# Fitting a nanobody to a strand edge of HypA

A β-strand edge offers backbone amides and carbonyls, but water already satisfies them, so a binder must add side-chain packing and cope with any charges nearby. This site on hydrogenase maturation factor HypA, from the Terrabacteria group, set such a strand beside a helix tryptophan, several loops and charges of both signs.

Target sequence: MHETDMTKALIFTVKGWLAEQPGHPAVERVHLTVGEFTCVEPVSLKFAFEAQTQGTFLDGVELVIDETPLIAFCHRCQHEYRPQIGLQYACPSCQSPMDDIRSGRELKIGRVEFSV

Starting nanobody: EVQLVESGGGVVQPGGSLRLSCAASGFTSRRHTMYWYRQAAGIERELIAAISGYNKIKYVDSVKGRFTISRDNSENTMYLQMNSLRAEDTGLYYCARIRVIIDLDEFDASRQSSWGQGTLVTVSS

Here is the predicted structure of the unmutated complex.
């Protein structure tokens, strides 16, 4: 997944949301939730965001990345577990395959901060 | 805990100058929009100046050209230089951090504001 393409989608989403808001408020900060199973590198994403927002309505806006871990739920054992990305995805207790991901796939805008 | 502490107020003659300070703690102020407000007796607080983290500065017309807002990010402190003071500038001066946060998961909006206790400026003969 290429951080430049993710940044374009993020800018498009913020622009669409802002167009629905009365008064066209000034954006100061965007909080993006990024799951570790997305394989997104936060430093690279921030760099791409800054580069693509220069000279736009988002110029100078701070991108804050809130990372979430990969968490799966084992229905056989009835508990959450943390798969080892790249190594082991099955439940460590019973070896049931990973089939219920509870967090770690997020790529969404969580919060937006505006000046008054 | 976010705290804002104003200082530098006092008594000054018309035409005089004062420099107000707003020391911030509990957050790093350089990327936030910060505000100066004033309140004369019996009147609602009024915005007089704002400085954003993106080098945007705004003043109300009544202070434009006489007041200068600035900040020192190394000391986490905002300043208001007040020149050519007039009797109508008398009042209690506050600094503030005010922002609106929209939570897209909860479909909720909140206004967050932090204020100092104010510093009194009196312009009289």
């Amino acid at each position: 997944m290429h951080e430049t393409d993710m940044t374009k989608a993020l800018i498009f989403t913020v622009k669409g949301w802002l167009a629905e808001q009365p008064g066209h408020p000034a954006v100061e900060r965007v909080h993006l939730t990024v799951g570790e199973f997305t394989c997104v590198e936060p430093v690279s994403l921030k760099f791409a965001f800054e580069a693509q927002t220069q000279g736009t309505f988002l110029d100078g806006v701070e991108l804050v990345i809130d990372e979430t871990p990969l968490i799966a739920f084992c229905h056989r054992c009835q508990h959450e577990y943390r798969p080892q990305i790249g190594l082991q995805y099955a439940c460590p207790s019973c070896q049931s395959p990973m089939d219920d991901i509870r967090s770690g796939r997020e790529l969404k805008i969580g919060r937006v901060e505006f000046s008054v | 805990e976010v705290q804002l502490v104003e200082s530098g107020g006092g008594v000054v003659q018309p035409g005089g100058s004062l420099r107000l300070s707003c020391a911030a703690s509990g957050f790093t102020s350089r990327r936030h929009t910060m505000y100066w407000y004033r309140q004369a007796a019996g009147i609602e607080r009024e915005l007089i100046a704002a400085i954003s983290g993106y080098n945007k500065i705004k003043y109300v017309d009544s202070v434009k050209g006489r007041f200068t807002i600035s900040r020192d990010n190394s000391e986490n402190t905002m300043y208001l230089q007040m020149n050519s003071l007039r009797a109508e500038d008398t009042g209690l001066y506050y600094c503030a951090r005010i922002r609106v946060i929209i939570d897209l998961d909860e479909f909720d909006a909140s206004r967050q504001s932090s204020w100092g206790q104010g510093t009194l400026v009196t312009v009289s003969s």

All structures and outcomes here were computed, and none was measured experimentally. Numbering runs sequentially along each chain, without an antibody scheme.

Initially, the nanobody's CDR3 paired with the backbone of target Gly110, Val112 and Phe114. CDR1 met target Glu28 and Arg29, and CDR2 met target Gly60. Each round altered the best design so far, called the baseline.

## Round 1: Leu104His

Leu104His, in CDR3, was inferior by the score. Leucine had rested against target Trp17 and Ile109 and made a backbone hydrogen bond to target Gly110. The variant could not be placed reliably, but a polar imidazole probably suited this greasy patch poorly.

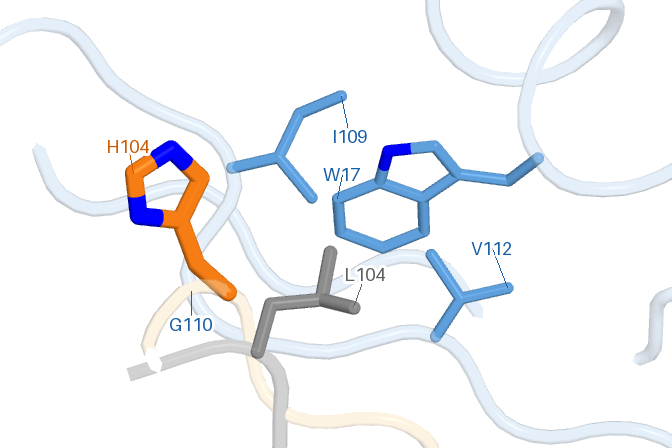
Leu104His beside target Trp17, Ile109, Gly110 and Val112, with the old side chain gray, the new one orange and the target's residues blue. Throughout, dashed lines are the polar contacts of just the one model drawn; the text goes by what most predictions agree on, which may be fewer bonds.

## Round 2: Ile98Val

With Ile98Val in CDR3, the modelled interface deteriorated sharply. Isoleucine had lain against target Val116, and the variant gave no dependable binding geometry. Losing one carbon may have loosened the packing, though that contact hardly explains so large an effect.

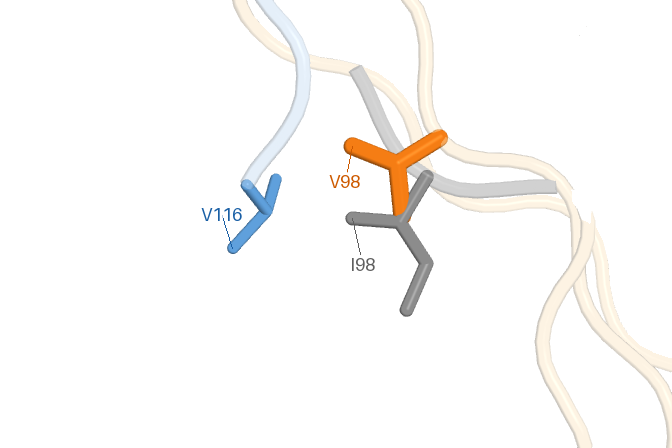
Ile98Val near target Val116, with the variant laid onto the earlier pose.

## Round 3: Ile102Tyr and Leu104Phe

The CDR3 pair Ile102Tyr and Leu104Phe improved the modelled interface and entered the baseline. Phe104 kept leucine's partners and also pressed against target Gly110 and Val112. Tyr102 stayed on target Trp17 but left target Phe114, which binder Val100 now covered, while binder Asp103 drew away from target Arg111.

Both substituted positions kept their backbone hydrogen bonds. Aromatic rings plausibly covered the nonpolar surface more fully, but neither substitution was tested alone.

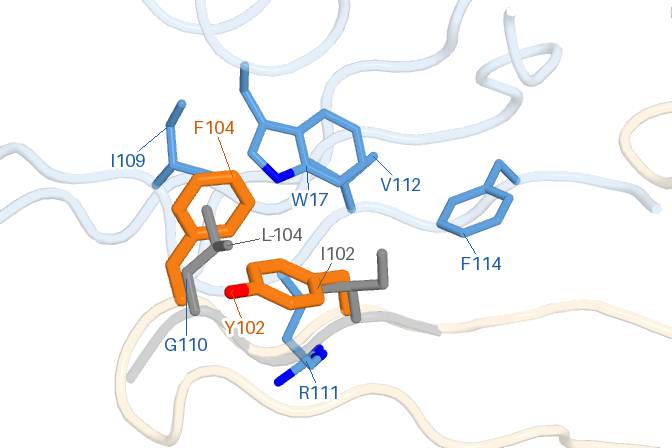
Ile102Tyr and Leu104Phe with target Trp17, Ile109, Val112 and Phe114.

## Round 4: Val100Ile and Asp103Ile

Combining Val100Ile and Asp103Ile gave a design far inferior by the score. Val100 had met target Phe114 through both backbone and side chain, whereas Asp103 had only grazed target Gly110 and Arg111. No trustworthy pose emerged, so crowding at 100 and an exposed hydrophobic group at 103 remained conjectures.

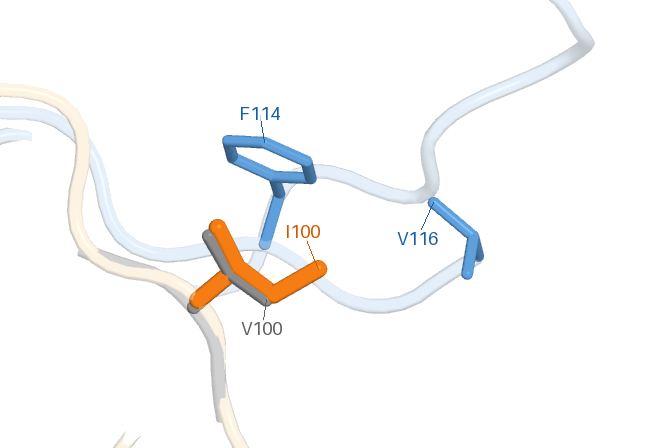
Val100Ile beside target Phe114 and Val116.

## Round 5: Ile101Thr

Ile101Thr left the score essentially level, and the baseline kept isoleucine. Threonine lay against the same target residues, Arg111 and Glu113, suggesting that a smaller β-branched side chain sufficed. CDR1 also rearranged, with binder His32 replacing Thr33 as the hydrogen-bond partner of target Glu28.

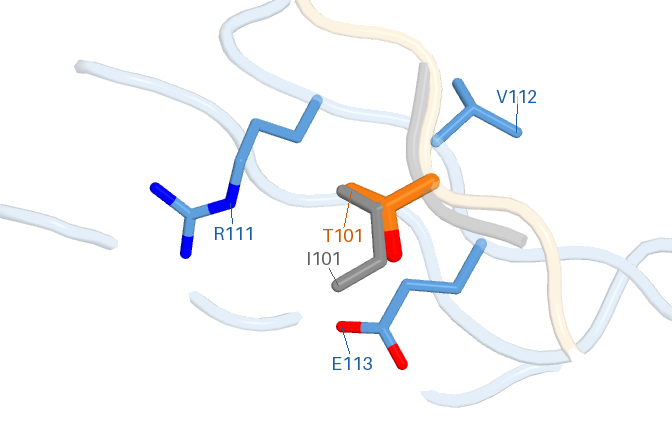
Ile101Thr with target Arg111, Val112 and Glu113.

## Round 6: Ile101Asn

The modelled interface deteriorated greatly with Ile101Asn. Isoleucine had spanned target Arg111 and Glu113, but the variant's placement was too uncertain to assign contacts. Since threonine was tolerated, polarity alone was an unlikely cause. Asparagine lacks β-branching and may have supported the extended backbone less well.

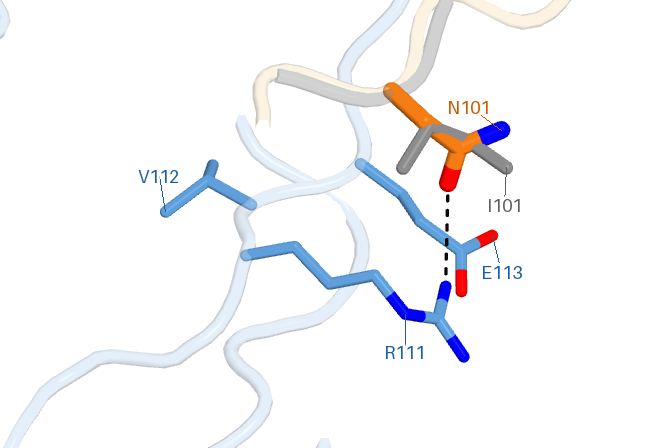
Ile101Asn with target Arg111, Val112 and Glu113.

## Round 7: Arg31Lys

Arg31Lys, in CDR1, proved superior by the score and was carried forward. Arginine had merely leaned on target Glu62, whereas lysine formed a salt bridge with it and preserved the backbone hydrogen bond to target Arg29. The charge was unchanged, so the gain probably came from positioning it better.

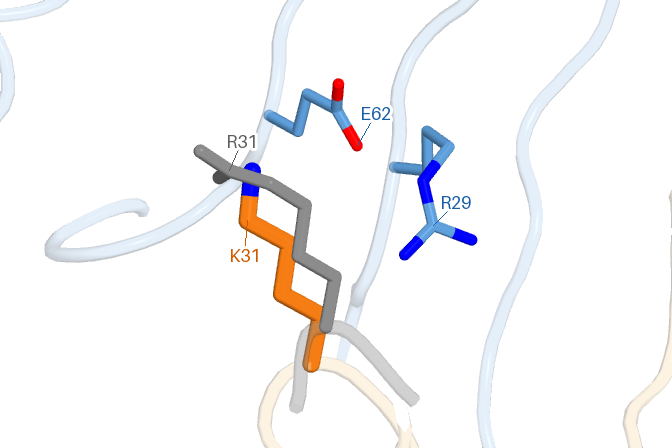
Arg31Lys beside target Arg29 and Glu62.

## Round 8: Tyr54Asp

In CDR2, Tyr54Asp was far inferior by the score. Tyrosine had covered target Gly60 and hydrogen-bonded to its backbone, while aspartate, presumably too short, found no lasting partner. Binder Lys31 and Thr33 also lost hydrogen bonds to target Arg29 and Glu28, respectively. A new salt bridge from binder Arg97 to target Glu28 evidently did not compensate.

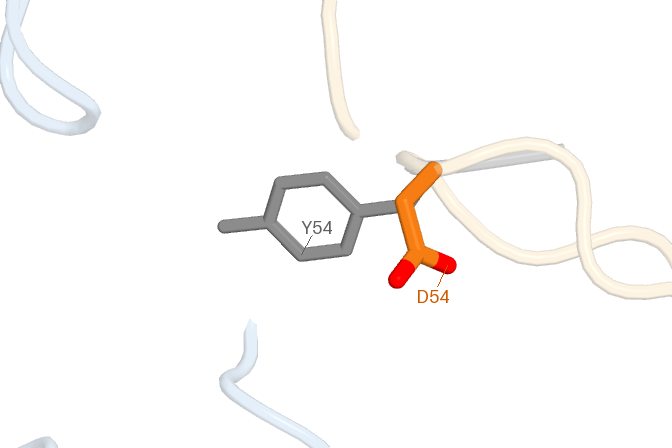
Tyr54Asp, with the old binder laid onto the new pose and no target residue close enough to draw.

## Round 9: Thr33Arg and Tyr102Phe

When Thr33Arg accompanied Tyr102Phe, the modelled interface deteriorated severely. In CDR1, Arg33 reached target Val116 but gave up threonine's hydrogen bonds to target Glu28 and its contact with target Ser115. Phe102 retained tyrosine's contacts with target Trp17 and Val112. That pointed toward the bulky arginine, although the paired change could not establish it.

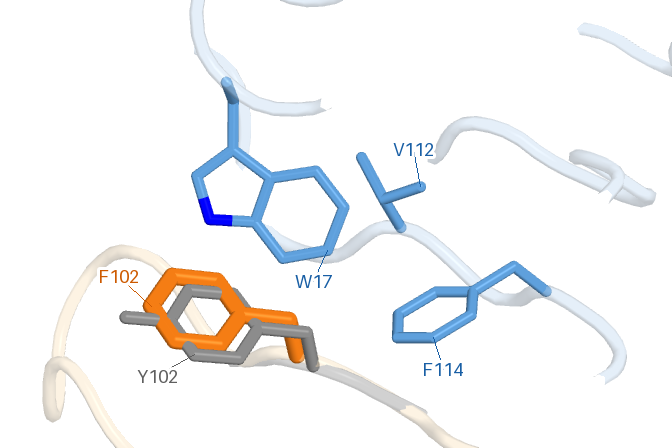
Tyr102Phe with target Trp17, Val112 and Phe114.

## Round 10: Tyr54Phe and Phe104Tyr

Tyr54Phe with Phe104Tyr was inferior by the score. Phe54 touched target Gly60 and Val61 but no longer hydrogen-bonded to the backbone there. Tyr104 kept target Ile109 and Val112 while trading target Trp17 for Thr13. Removing one hydroxyl, adding the other to a nonpolar patch, or both could have been responsible.

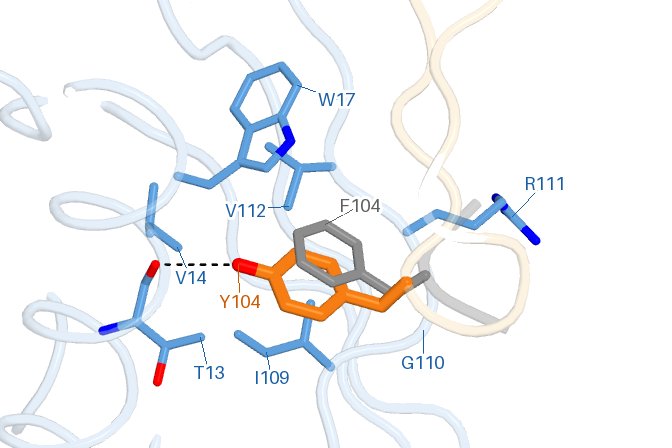
Phe104Tyr among target Thr13, Trp17, Ile109 and Val112.

## Round 11: His32Ala and Arg99Leu

The modelled interface improved with His32Ala in CDR1 and Arg99Leu in CDR3, and both joined the baseline. Arg99 had formed a salt bridge with target Glu113 but sat near the like charge of target Arg29. Leu99 only brushed the target, as did both histidine and alanine at 32.

The pose shifted. Binder Lys31 lost its bond to target Arg29, gaining hydrogen bonds to the backbone of target Phe57 and Asp59 and contact with target Val61. Binder Thr33 released target Glu28. Relief of repulsion or the reseating of CDR1 may have helped, but neither substitution was isolated.

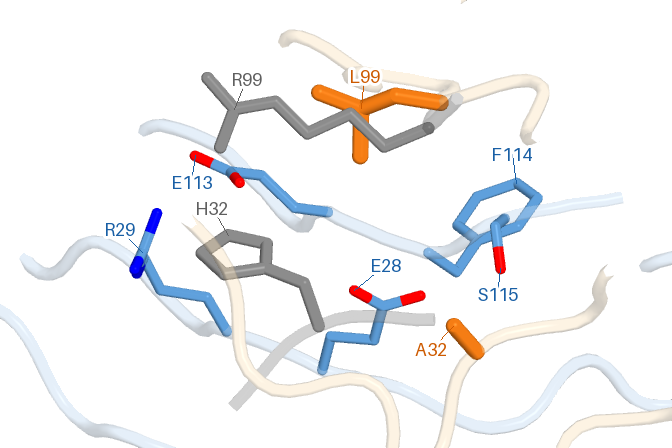
His32Ala and Arg99Leu with target Glu28, Arg29, Glu113, Phe114 and Ser115.

## Round 12: Tyr54Asp

On the shifted baseline, Tyr54Asp was again inferior by the score. Tyrosine had moved onto target Pro25 and Ala26, hydrogen-bonding to the proline's backbone. Aspartate held no consistent contact, and binder Lys31 lost its bond to target Phe57. Tyrosine's reach seemed useful in both poses.

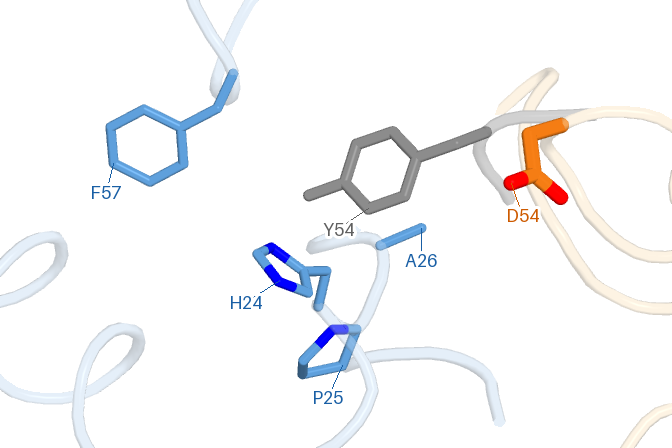
Tyr54Asp near target His24, Pro25, Ala26 and Phe57.

## Round 13: Ala32Asn and Val100Phe

Ala32Asn plus Val100Phe made the modelled interface deteriorate steeply. Asn32 scarcely met the target, and Phe100 kept valine's contacts with target Phe114 and Val116, so local contacts explained little. The larger side chains may instead have displaced the binder. Its pose moved, restoring Thr33's bonds to target Glu28 but pulling Lys31 from target Phe57, Asp59 and Val61.

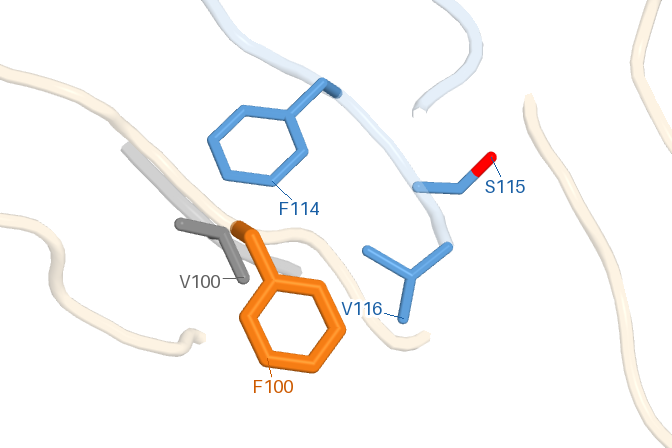
Val100Phe beside target Phe114, Ser115 and Val116.

## Round 14: Thr33Ile and Tyr54Asp

The design carrying Thr33Ile and Tyr54Asp was inferior by the score. Ile33 kept the backbone hydrogen bond to target Ser115 and the contact with target Val116, but stopped packing against the serine. Asp54 again lost target Pro25 and Ala26. Because Tyr54Asp alone had also been inferior, isoleucine's effect remained unclear.

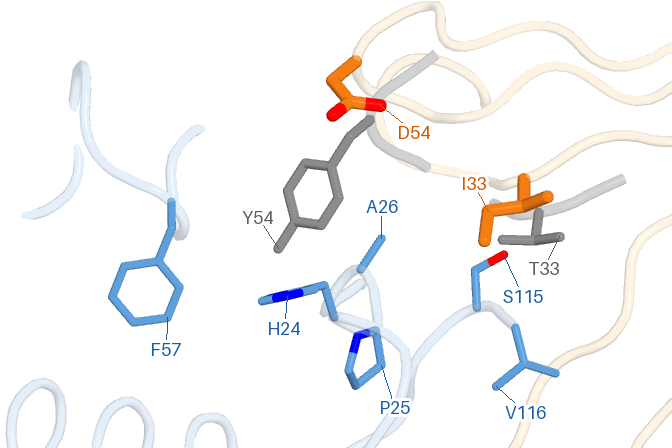
Thr33Ile and Tyr54Asp with target Pro25, Ala26, Ser115 and Val116.

## Round 15: Lys31Glu and Leu99Gly

Lys31Glu and Leu99Gly together were far inferior by the score. Lys31 had nestled against target Ala26, Gly60 and Val61 while bonding to the loop backbone, whereas Leu99 had made little contact. The variant had no credible pose. Glutamate's side chain cannot donate hydrogen bonds to carbonyls, and glycine may have loosened CDR3, so either could have contributed.

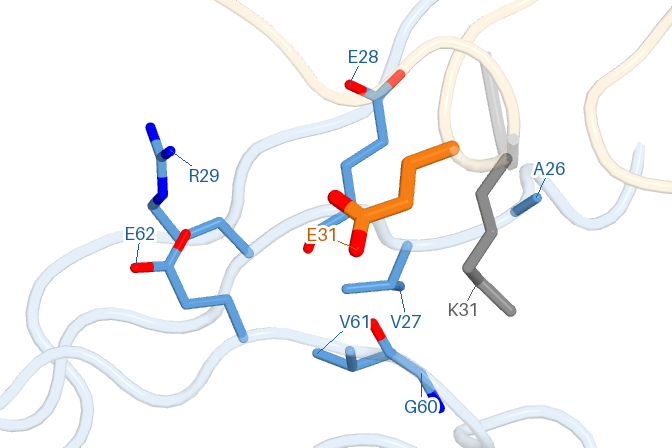
Lys31Glu near target Ala26, Gly60, Val61 and Glu62, with the variant laid onto the earlier pose.

## The resulting design

The best design came from round 11 and carried Arg31Lys, His32Ala, Arg99Leu, Ile102Tyr and Leu104Phe. It was far superior to the start by the score, and its interface was predicted with moderate confidence.

Final nanobody: EVQLVESGGGVVQPGGSLRLSCAASGFTSRKATMYWYRQAAGIERELIAAISGYNKIKYVDSVKGRFTISRDNSENTMYLQMNSLRAEDTGLYYCARILVIYDFDEFDASRQSSWGQGTLVTVSS

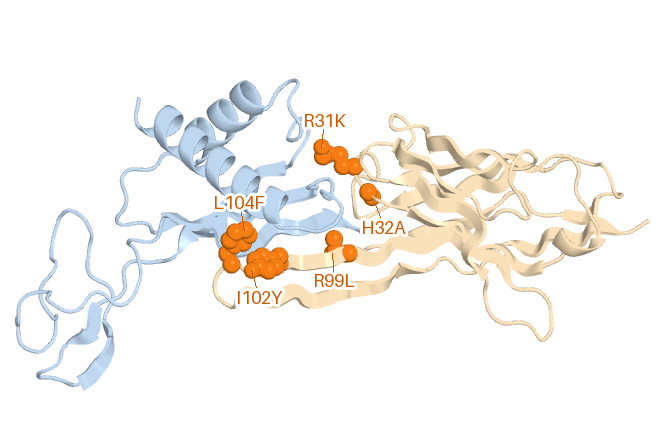
The final complex, with the target pale blue, the binder pale orange and side chains that differ from the start as orange spheres.

## What the predictions favored

The predictions favored a CDR3 that paired with the target strand through the backbone of binder positions 98, 100, 102 and 104. The preferred side chains were isoleucine at 98, valine at 100, a β-branched residue at 101, and the aromatic pair Tyr102 and Phe104 against target Trp17. Binder Arg97 and Asp105, never varied, formed flanking salt bridges with target Glu28 and Lys108.

Against the target's loops, the models favored binder Lys31 and Tyr54, long side chains that both pack and donate hydrogen bonds. Small Ala32 and neutral Leu99 were favored as a pair, and Thr33 remained against target Ser115 and Val116.

Single substitutions argued against aspartate at 54, valine at 98, asparagine at 101 and histidine at 104. Extra bulk at 33 or 100, a negative charge at 31 and a hydroxyl at 104 also looked unfavorable, but these were seen only alongside other substitutions.